User: The target is an RNA polymerase sigma factor 70 region 4 type 2 domain-containing protein from Eubacteriales, possibly just one domain: MGRKMNMIDFTESFFNDDYSAMDGFDREKAKQKALEAVVPLIMDNELSRKQSICLRYKYINNKNQTEIAKILKLSQPTVSRHISAAKDIMNNSLKYCYIALSTAIDEYERLGDSH

The starting design is an 85-residue minibinder: MSREERERLKEAIAEAIASGEIDFFDLYYRMENSGTPIEELVEELAPKLLGEMPPPSEATKELLRRLLAFLLGSFRRAFKRYLSQ

This is the structural model for those sequences.
Amino acid sequence: MGRKMNMIDFTESFFNDDYSAMDGFDREKAKQKALEAVVPLIMDNELSRKQSICLRYKYINNKNQTEIAKILKLSQPTVSRHISAAKDIMNNSLKYCYIALSTAIDEYERLGDSH
Amino acid sequence: MSREERERLKEAIAEAIASGEIDFFDLYYRMENSGTPIEELVEELAPKLLGEMPPPSEATKELLRRLLAFLLGSFRRAFKRYLSQ
């Protein structure tokens, strides 16, 4: 996927408003790496196998919940429950990832005055 | 933008993530399968989050749009890479 100026400017503008001490390219790469690292960890460590499989079928393979239920030999309410629970787990984990990221950005702003 | 405005914005976004008001998976579906541009999703979400805050400055509105675009784009890449073959 090519990098468009608008995508780069969007991310750089976020840093440039508040984080003048960081190299713009390195800041962008660091933010991307943080989220790319944490999502697989959440999927591998916090979700059950059935929760992960239901998310894959629904959002990658575009199956509706009735189709997923047939594939997995589960009831539709059970599939719905797996998807809802998986989303709740992901949402809670992503909240903390966002808090950590935004806190780190604030700390870079403070430390930019020290070195 | 004041430090207090920045902190309130961060808290609003974190709560919207936790509550599912920012529903990353449904937004992923809309980006990948309906072809909805990230910019359209940002404009849909931003007023909802701003309506939960004291009257925001223009700097706050712009920062919110930029953060949302970053979050949606980063999640899209991470989730697609992890779950795609």

Where do they meet?

Expert: Binder helices 1, 2 and 4 lie against a mostly helical site. Target L35, V39, M43, Y59, M90, L94 and Y98 offer hydrophobic surface, bordered by charged residues such as K31, E36, D44, K87 and K95. All structures and binding effects here come from computation, not measurement.

User: The first design mutates the binder with A14L+F79R. A14 touches target Y98, and F79 touches target M43 and Y59. What happens?

Expert: It underperforms the start in silico, and no reliable binding pose emerges. Putting a charge against hydrophobic M43 is probably costly, though the larger leucine could also contribute.

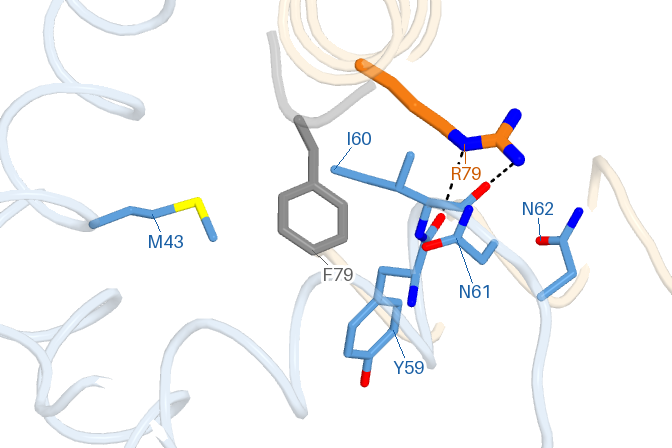
F79R near target M43, Y59 and I60, with the old side chain gray, the new one orange and target residues blue. In every panel, a dashed line is a polar contact in that particular model; only those that persist from model to model count as bonds in the text.

User: What about S74Q+Y82F? S74 touches target L35, while Y82 lies against target P40 and M43 and hydrogen-bonds to D44.

Expert: This also underperforms, with its placement uncertain. Phenylalanine lacks the hydroxyl to bond with D44, and glutamine may crowd L35, but their effects cannot be separated.

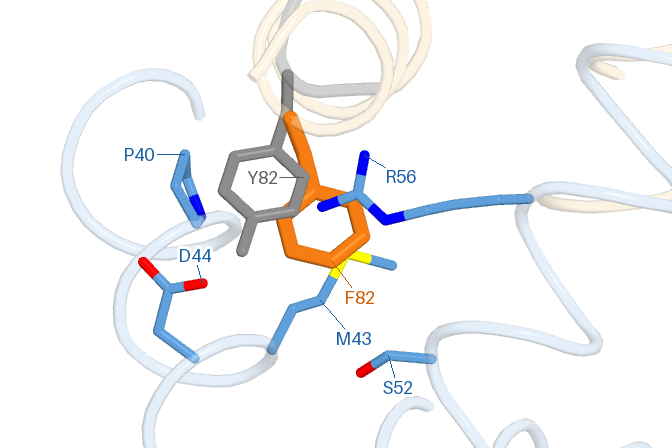
Y82F beside target P40, M43 and D44.

User: And A14G alone, removing the methyl that touches target Y98?

Expert: The design underperforms and has no dependable pose. In this background, the methyl may help through contact or helix stability.

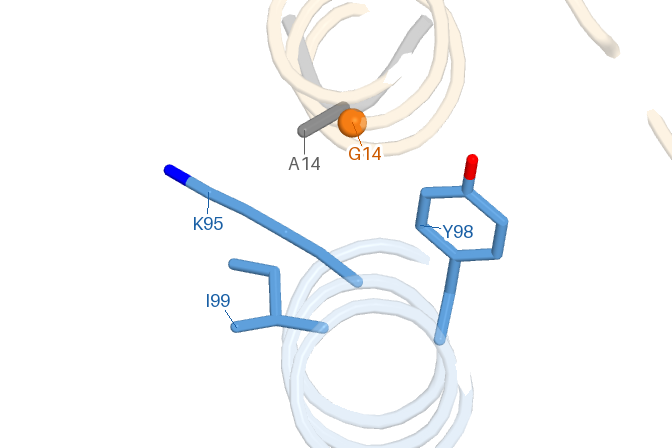
A14G near target K95, Y98 and I99.

User: A18 rests against target K95. How does A18G fare?

Expert: It outperforms the start by a wide margin in silico and becomes the baseline. Glycine only grazes target N91 and K95, but binder E15 gains a salt bridge to K95, and binder F75 reaches target V39. Removing the methyl may let the helices settle differently.

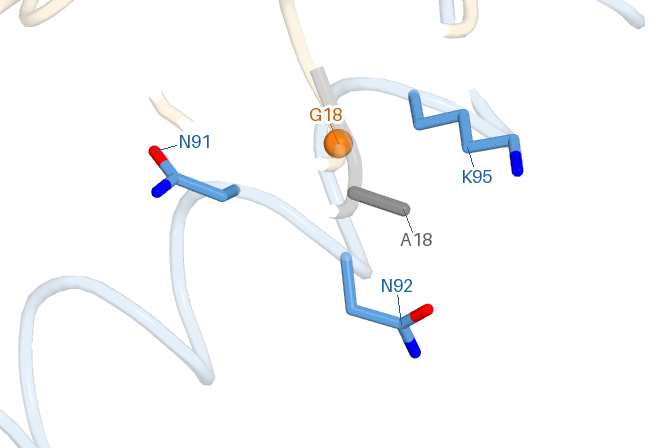
A18G near target N91, N92 and K95.

User: Next is I17L+S74N. I17 contacts target L94, K95 and Y98, and S74 contacts target L35.

Expert: The pair badly underperforms the baseline. L17 gains a backbone hydrogen bond to target N91 but leaves L94, and N74 adds target Q32. Binder E15 loses its salt bridge. Isoleucine's shape may fit better, though either mutation could be responsible.

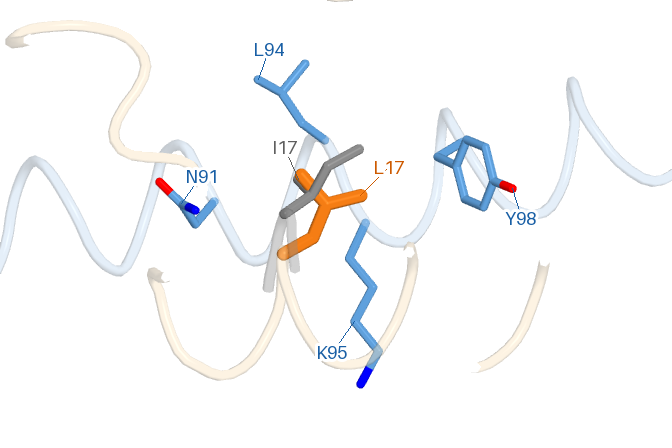
I17L among target N91, L94, K95 and Y98.

User: F70 lies against target K31, Q32 and L35. What does F70E do?

Expert: It outperforms in silico and is carried forward. Glutamate forms a salt bridge with K31, despite sitting near the target's negative E28. This exposed edge seems to suit an acid better than an aromatic ring.

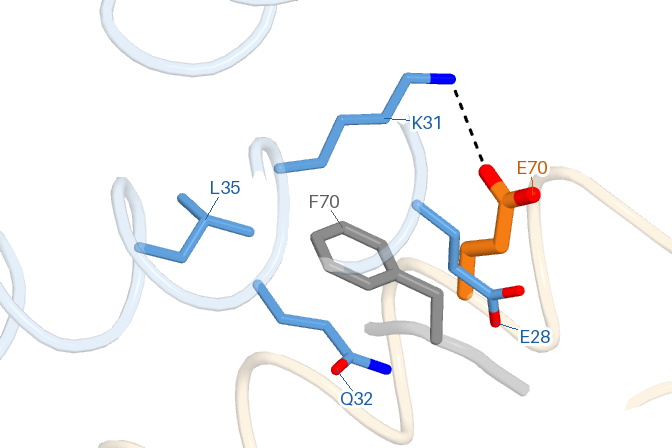
F70E near target E28, K31, Q32 and L35.

User: Does reversing that charge with E70R matter, given target K31 and E28 nearby?

Expert: Yes, the design underperforms heavily, so E70 stays. Arginine pairs with E28 but gives up K31. Repulsion from that lysine may outweigh the new salt bridge.

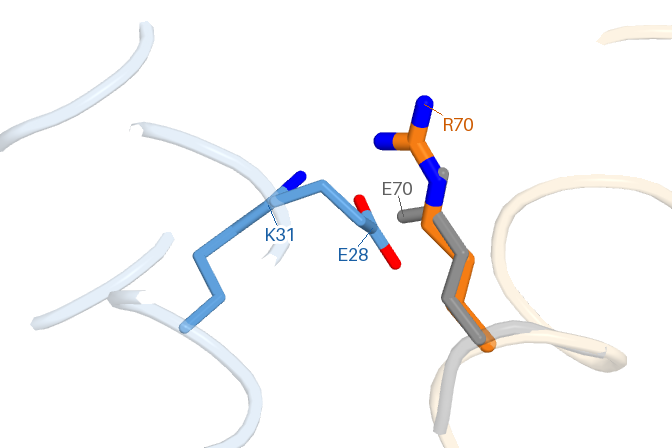
E70R beside target E28 and K31.

User: Now L67E+Y82W. L67 only brushes target K31 and Y98. Y82 contacts target P40, M43 and R56 and hydrogen-bonds to D44.

Expert: Together they outperform in silico, giving a new baseline. E67 forms salt bridges with target R27 and K31 and a hydrogen bond with Y98. W82 retains the D44 bond, reaches target S52 and adds a backbone hydrogen bond with R56. Either could explain the gain.

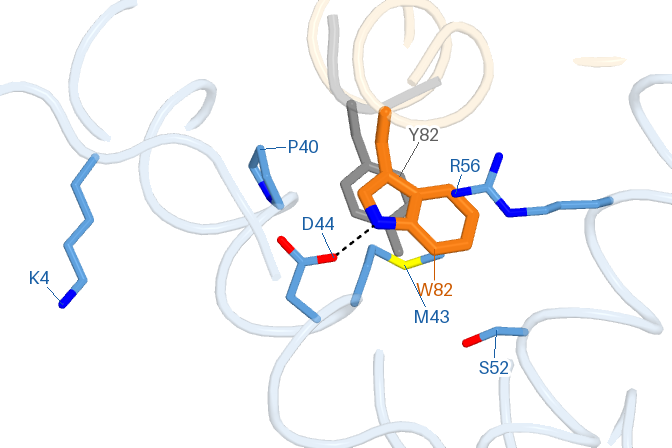
Y82W among target P40, M43, D44, S52 and R56.

User: What about S74A, at the contact with target L35?

Expert: It performs about the same, and serine stays. Alanine still touches L35, suggesting that the hydroxyl is dispensable here.

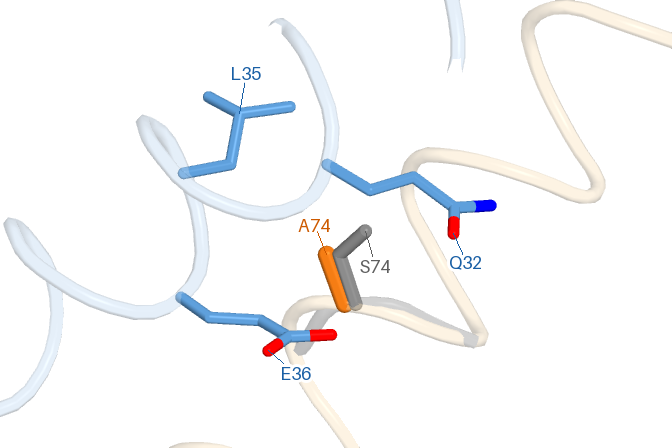
S74A near target Q32, L35 and E36.

User: T60 has no lasting contact with the target. And T60A?

Expert: The prediction is essentially level, so the baseline stands. Alanine makes no lasting contact either, and the polar contacts lost elsewhere appear to cost little.

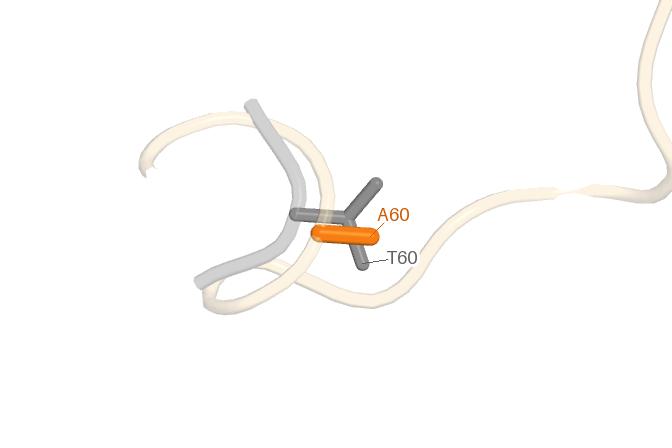
T60A, with no target residue close enough to draw.

User: How about A14R+F75A? A14 now touches target I99, and F75 lies against target V39 and M90.

Expert: That combination underperforms in silico. R14 puts positive charge beside target K95, which loses its salt bridge with binder E15. A75 merely skims target L35. Repulsion and lost hydrophobic contact are both plausible causes.

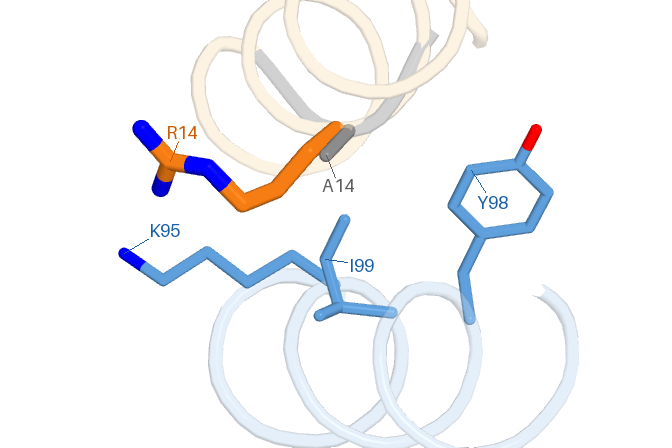
A14R near target K95, Y98 and I99.

User: N33 hydrogen-bonds to target N62. Does N33Q change anything?

Expert: It roughly ties the baseline and is not kept. Glutamine makes the same bond, so either amide length seems acceptable.

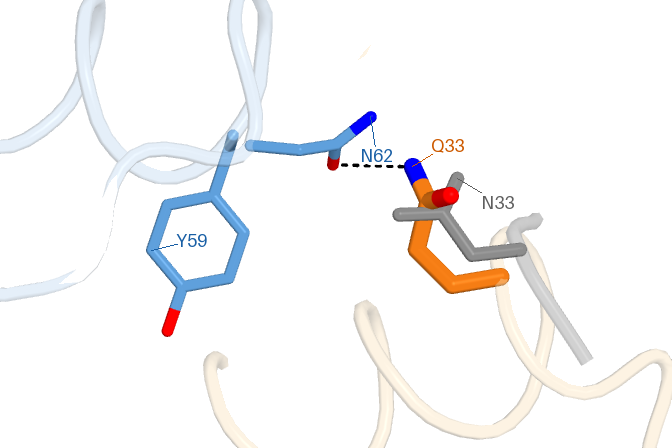
N33Q near target Y59 and N62.

User: Next is R77D+W82Y. R77 forms a salt bridge with target E36, and W82 spans target P40, M43, S52 and R56 while bonding to D44.

Expert: There is little predicted difference, and neither mutation is kept. D77 loses the bridge and just brushes target Q32. Y82 holds P40, M43 and the D44 bond. Unless opposing effects cancel, the bridge is optional and either ring serves.

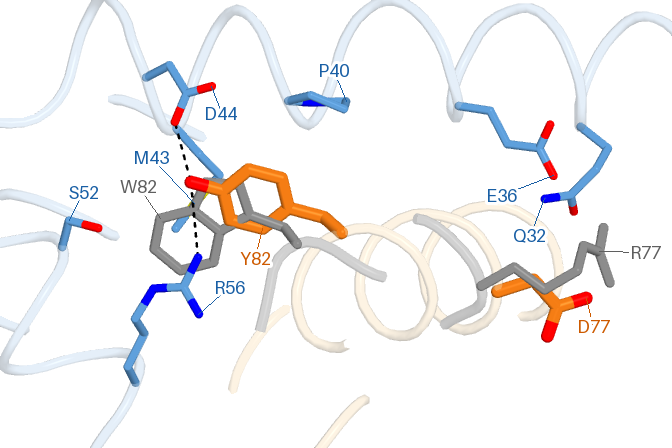
W82Y and R77D near target Q32, E36, P40, M43 and D44.

User: D26 hydrogen-bonds to target Y59 and pairs with target K87. What does D26V do?

Expert: Performance holds about steady, leaving the baseline unchanged. Valine loses both interactions and hardly reaches Y59. Those polar contacts may be worth little when water competes for them.

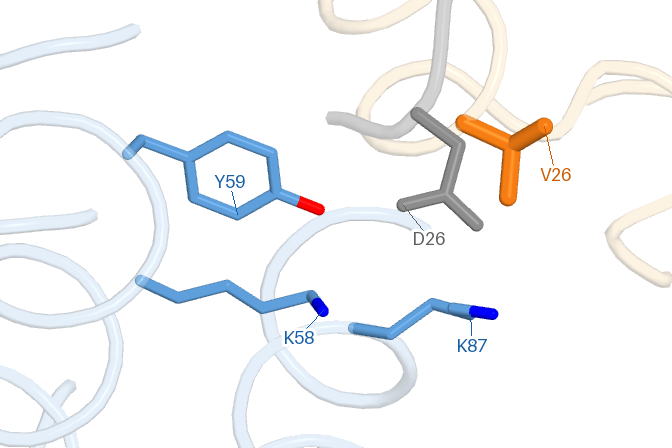
D26V near target K58, Y59 and K87.

User: And F24M, where the ring touches target L94?

Expert: Another near tie, so F24 remains. Methionine makes only slight contact with L94, but binder F75 now touches it, perhaps compensating.

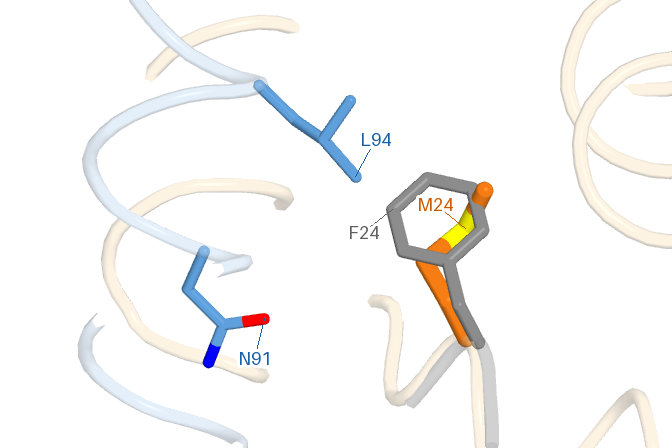
F24M beside target N91 and L94.

User: I17 now contacts target N91, L94, K95 and Y98. How does I17N do?

Expert: It underperforms the baseline. Asparagine keeps K95 and has a backbone hydrogen bond with N91, but loses L94 and Y98. As with leucine, the new bond apparently cannot replace isoleucine's hydrophobic fit.

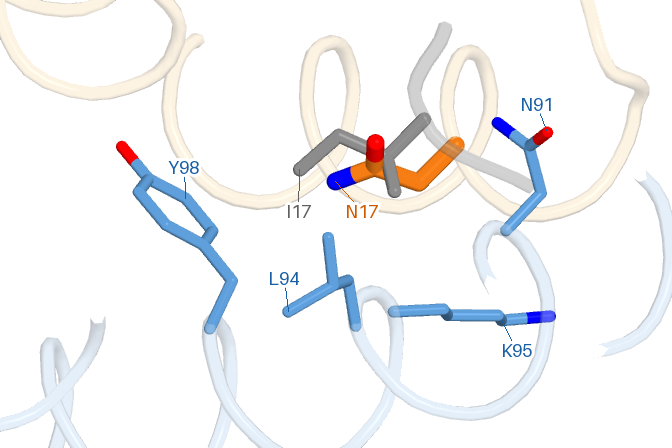
I17N among target N91, L94, K95 and Y98.

User: What about E67F, replacing the acid that engages target R27, K31 and Y98?

Expert: In silico, it underperforms. The ring rests against Y98, but the salt bridges disappear, as does the one between binder E70 and K31. This suggests that glutamate contributed to the earlier L67E+Y82W gain.

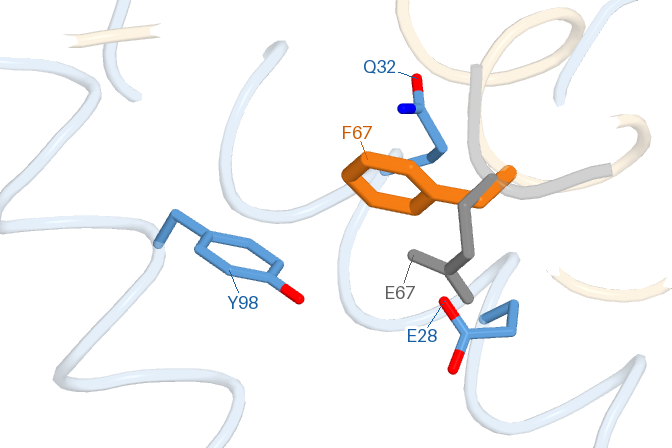
E67F near target E28, Q32 and Y98, with the old binder laid onto the new pose.

User: Consider A14G+A78G. A14 touches target I99, and A78 touches target E36 and V39.

Expert: The pair outperforms in silico and becomes the baseline. Both glycines make only faint contact. Binder S74 gains a hydrogen bond to the backbone of target Q32, while binder E70 loses its K31 bridge and touches Q32. A closer approach of helix 4 could explain it. A14G alone hurt the starting design, so the gain may depend on A78G or the intervening mutations.

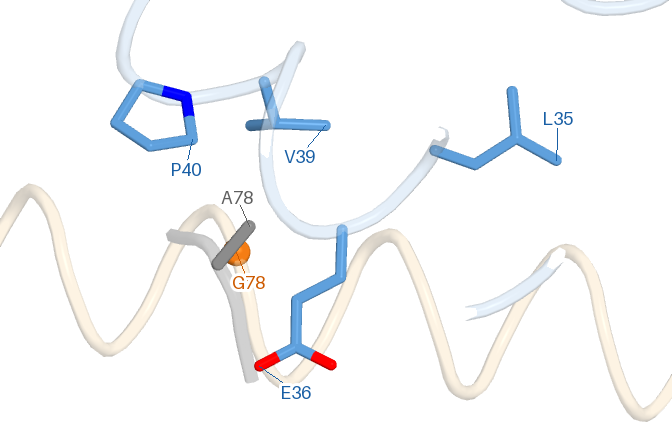
A78G near target L35, E36, V39 and P40.

User: And F25I+W82E? F25 contacts target M43, L55, Y59, K87 and M90. W82 covers the surface from target P40 to R56 and bonds to D44.

Expert: It underperforms by a large margin. I25 retains only Y59 and K87, and E82 has no persistent contact. Both mutations remove aromatic bulk, and target D44 may repel the glutamate, but their shares are unclear.

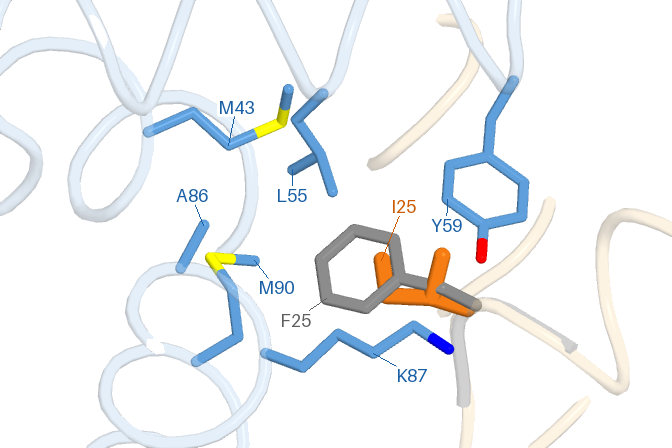
F25I near target M43, L55, Y59, K87 and M90.

User: Which design is best overall?

Expert: The one carrying A14G+A18G+L67E+F70E+A78G+Y82W, which far outperforms the start in silico and has a confidently predicted interface: MSREERERLKEAIGEAIGSGEIDFFDLYYRMENSGTPIEELVEELAPKLLGEMPPPSEATKELLRRELAELLGSFRRGFKRWLSQ

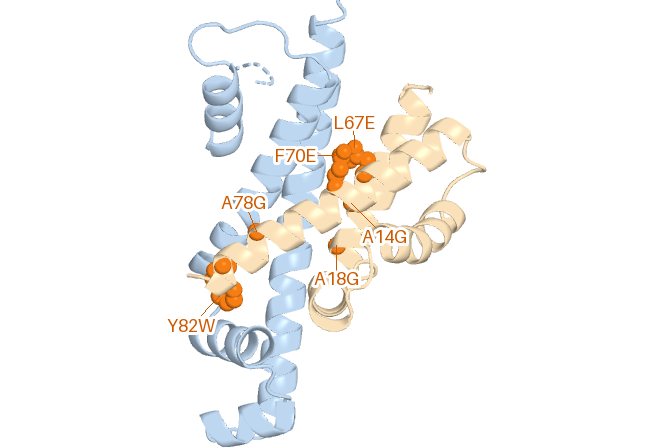
The final complex, with the target pale blue, the binder pale orange and side chains differing from the start as orange spheres.

User: What does this target want from a binder?

Expert: The predictions favor a hydrophobic center, with binder I17 against target L94 and Y98, and binder F25, F75 and F79 over target V39, M43, Y59 and M90. Those phenylalanines were only changed alongside other mutations, so their individual importance is inferred. Binder position 82 suits tryptophan or tyrosine, rings that can hydrogen-bond to target D44.

They also favor glutamates at binder 67 and 70, near target K31, and small residues where the helices meet: glycine at 18, serine or alanine at 74 and, in this background, glycines at 14 and 78 together. Binder positions 24, 26, 33, 60 and probably 77 tolerate the substitutions tried.

The predictions argue against arginine at 70, phenylalanine at 67 and a polar residue at 17. Less directly, they discourage enlarging 14 or 74 and replacing the central aromatic rings with small or charged side chains.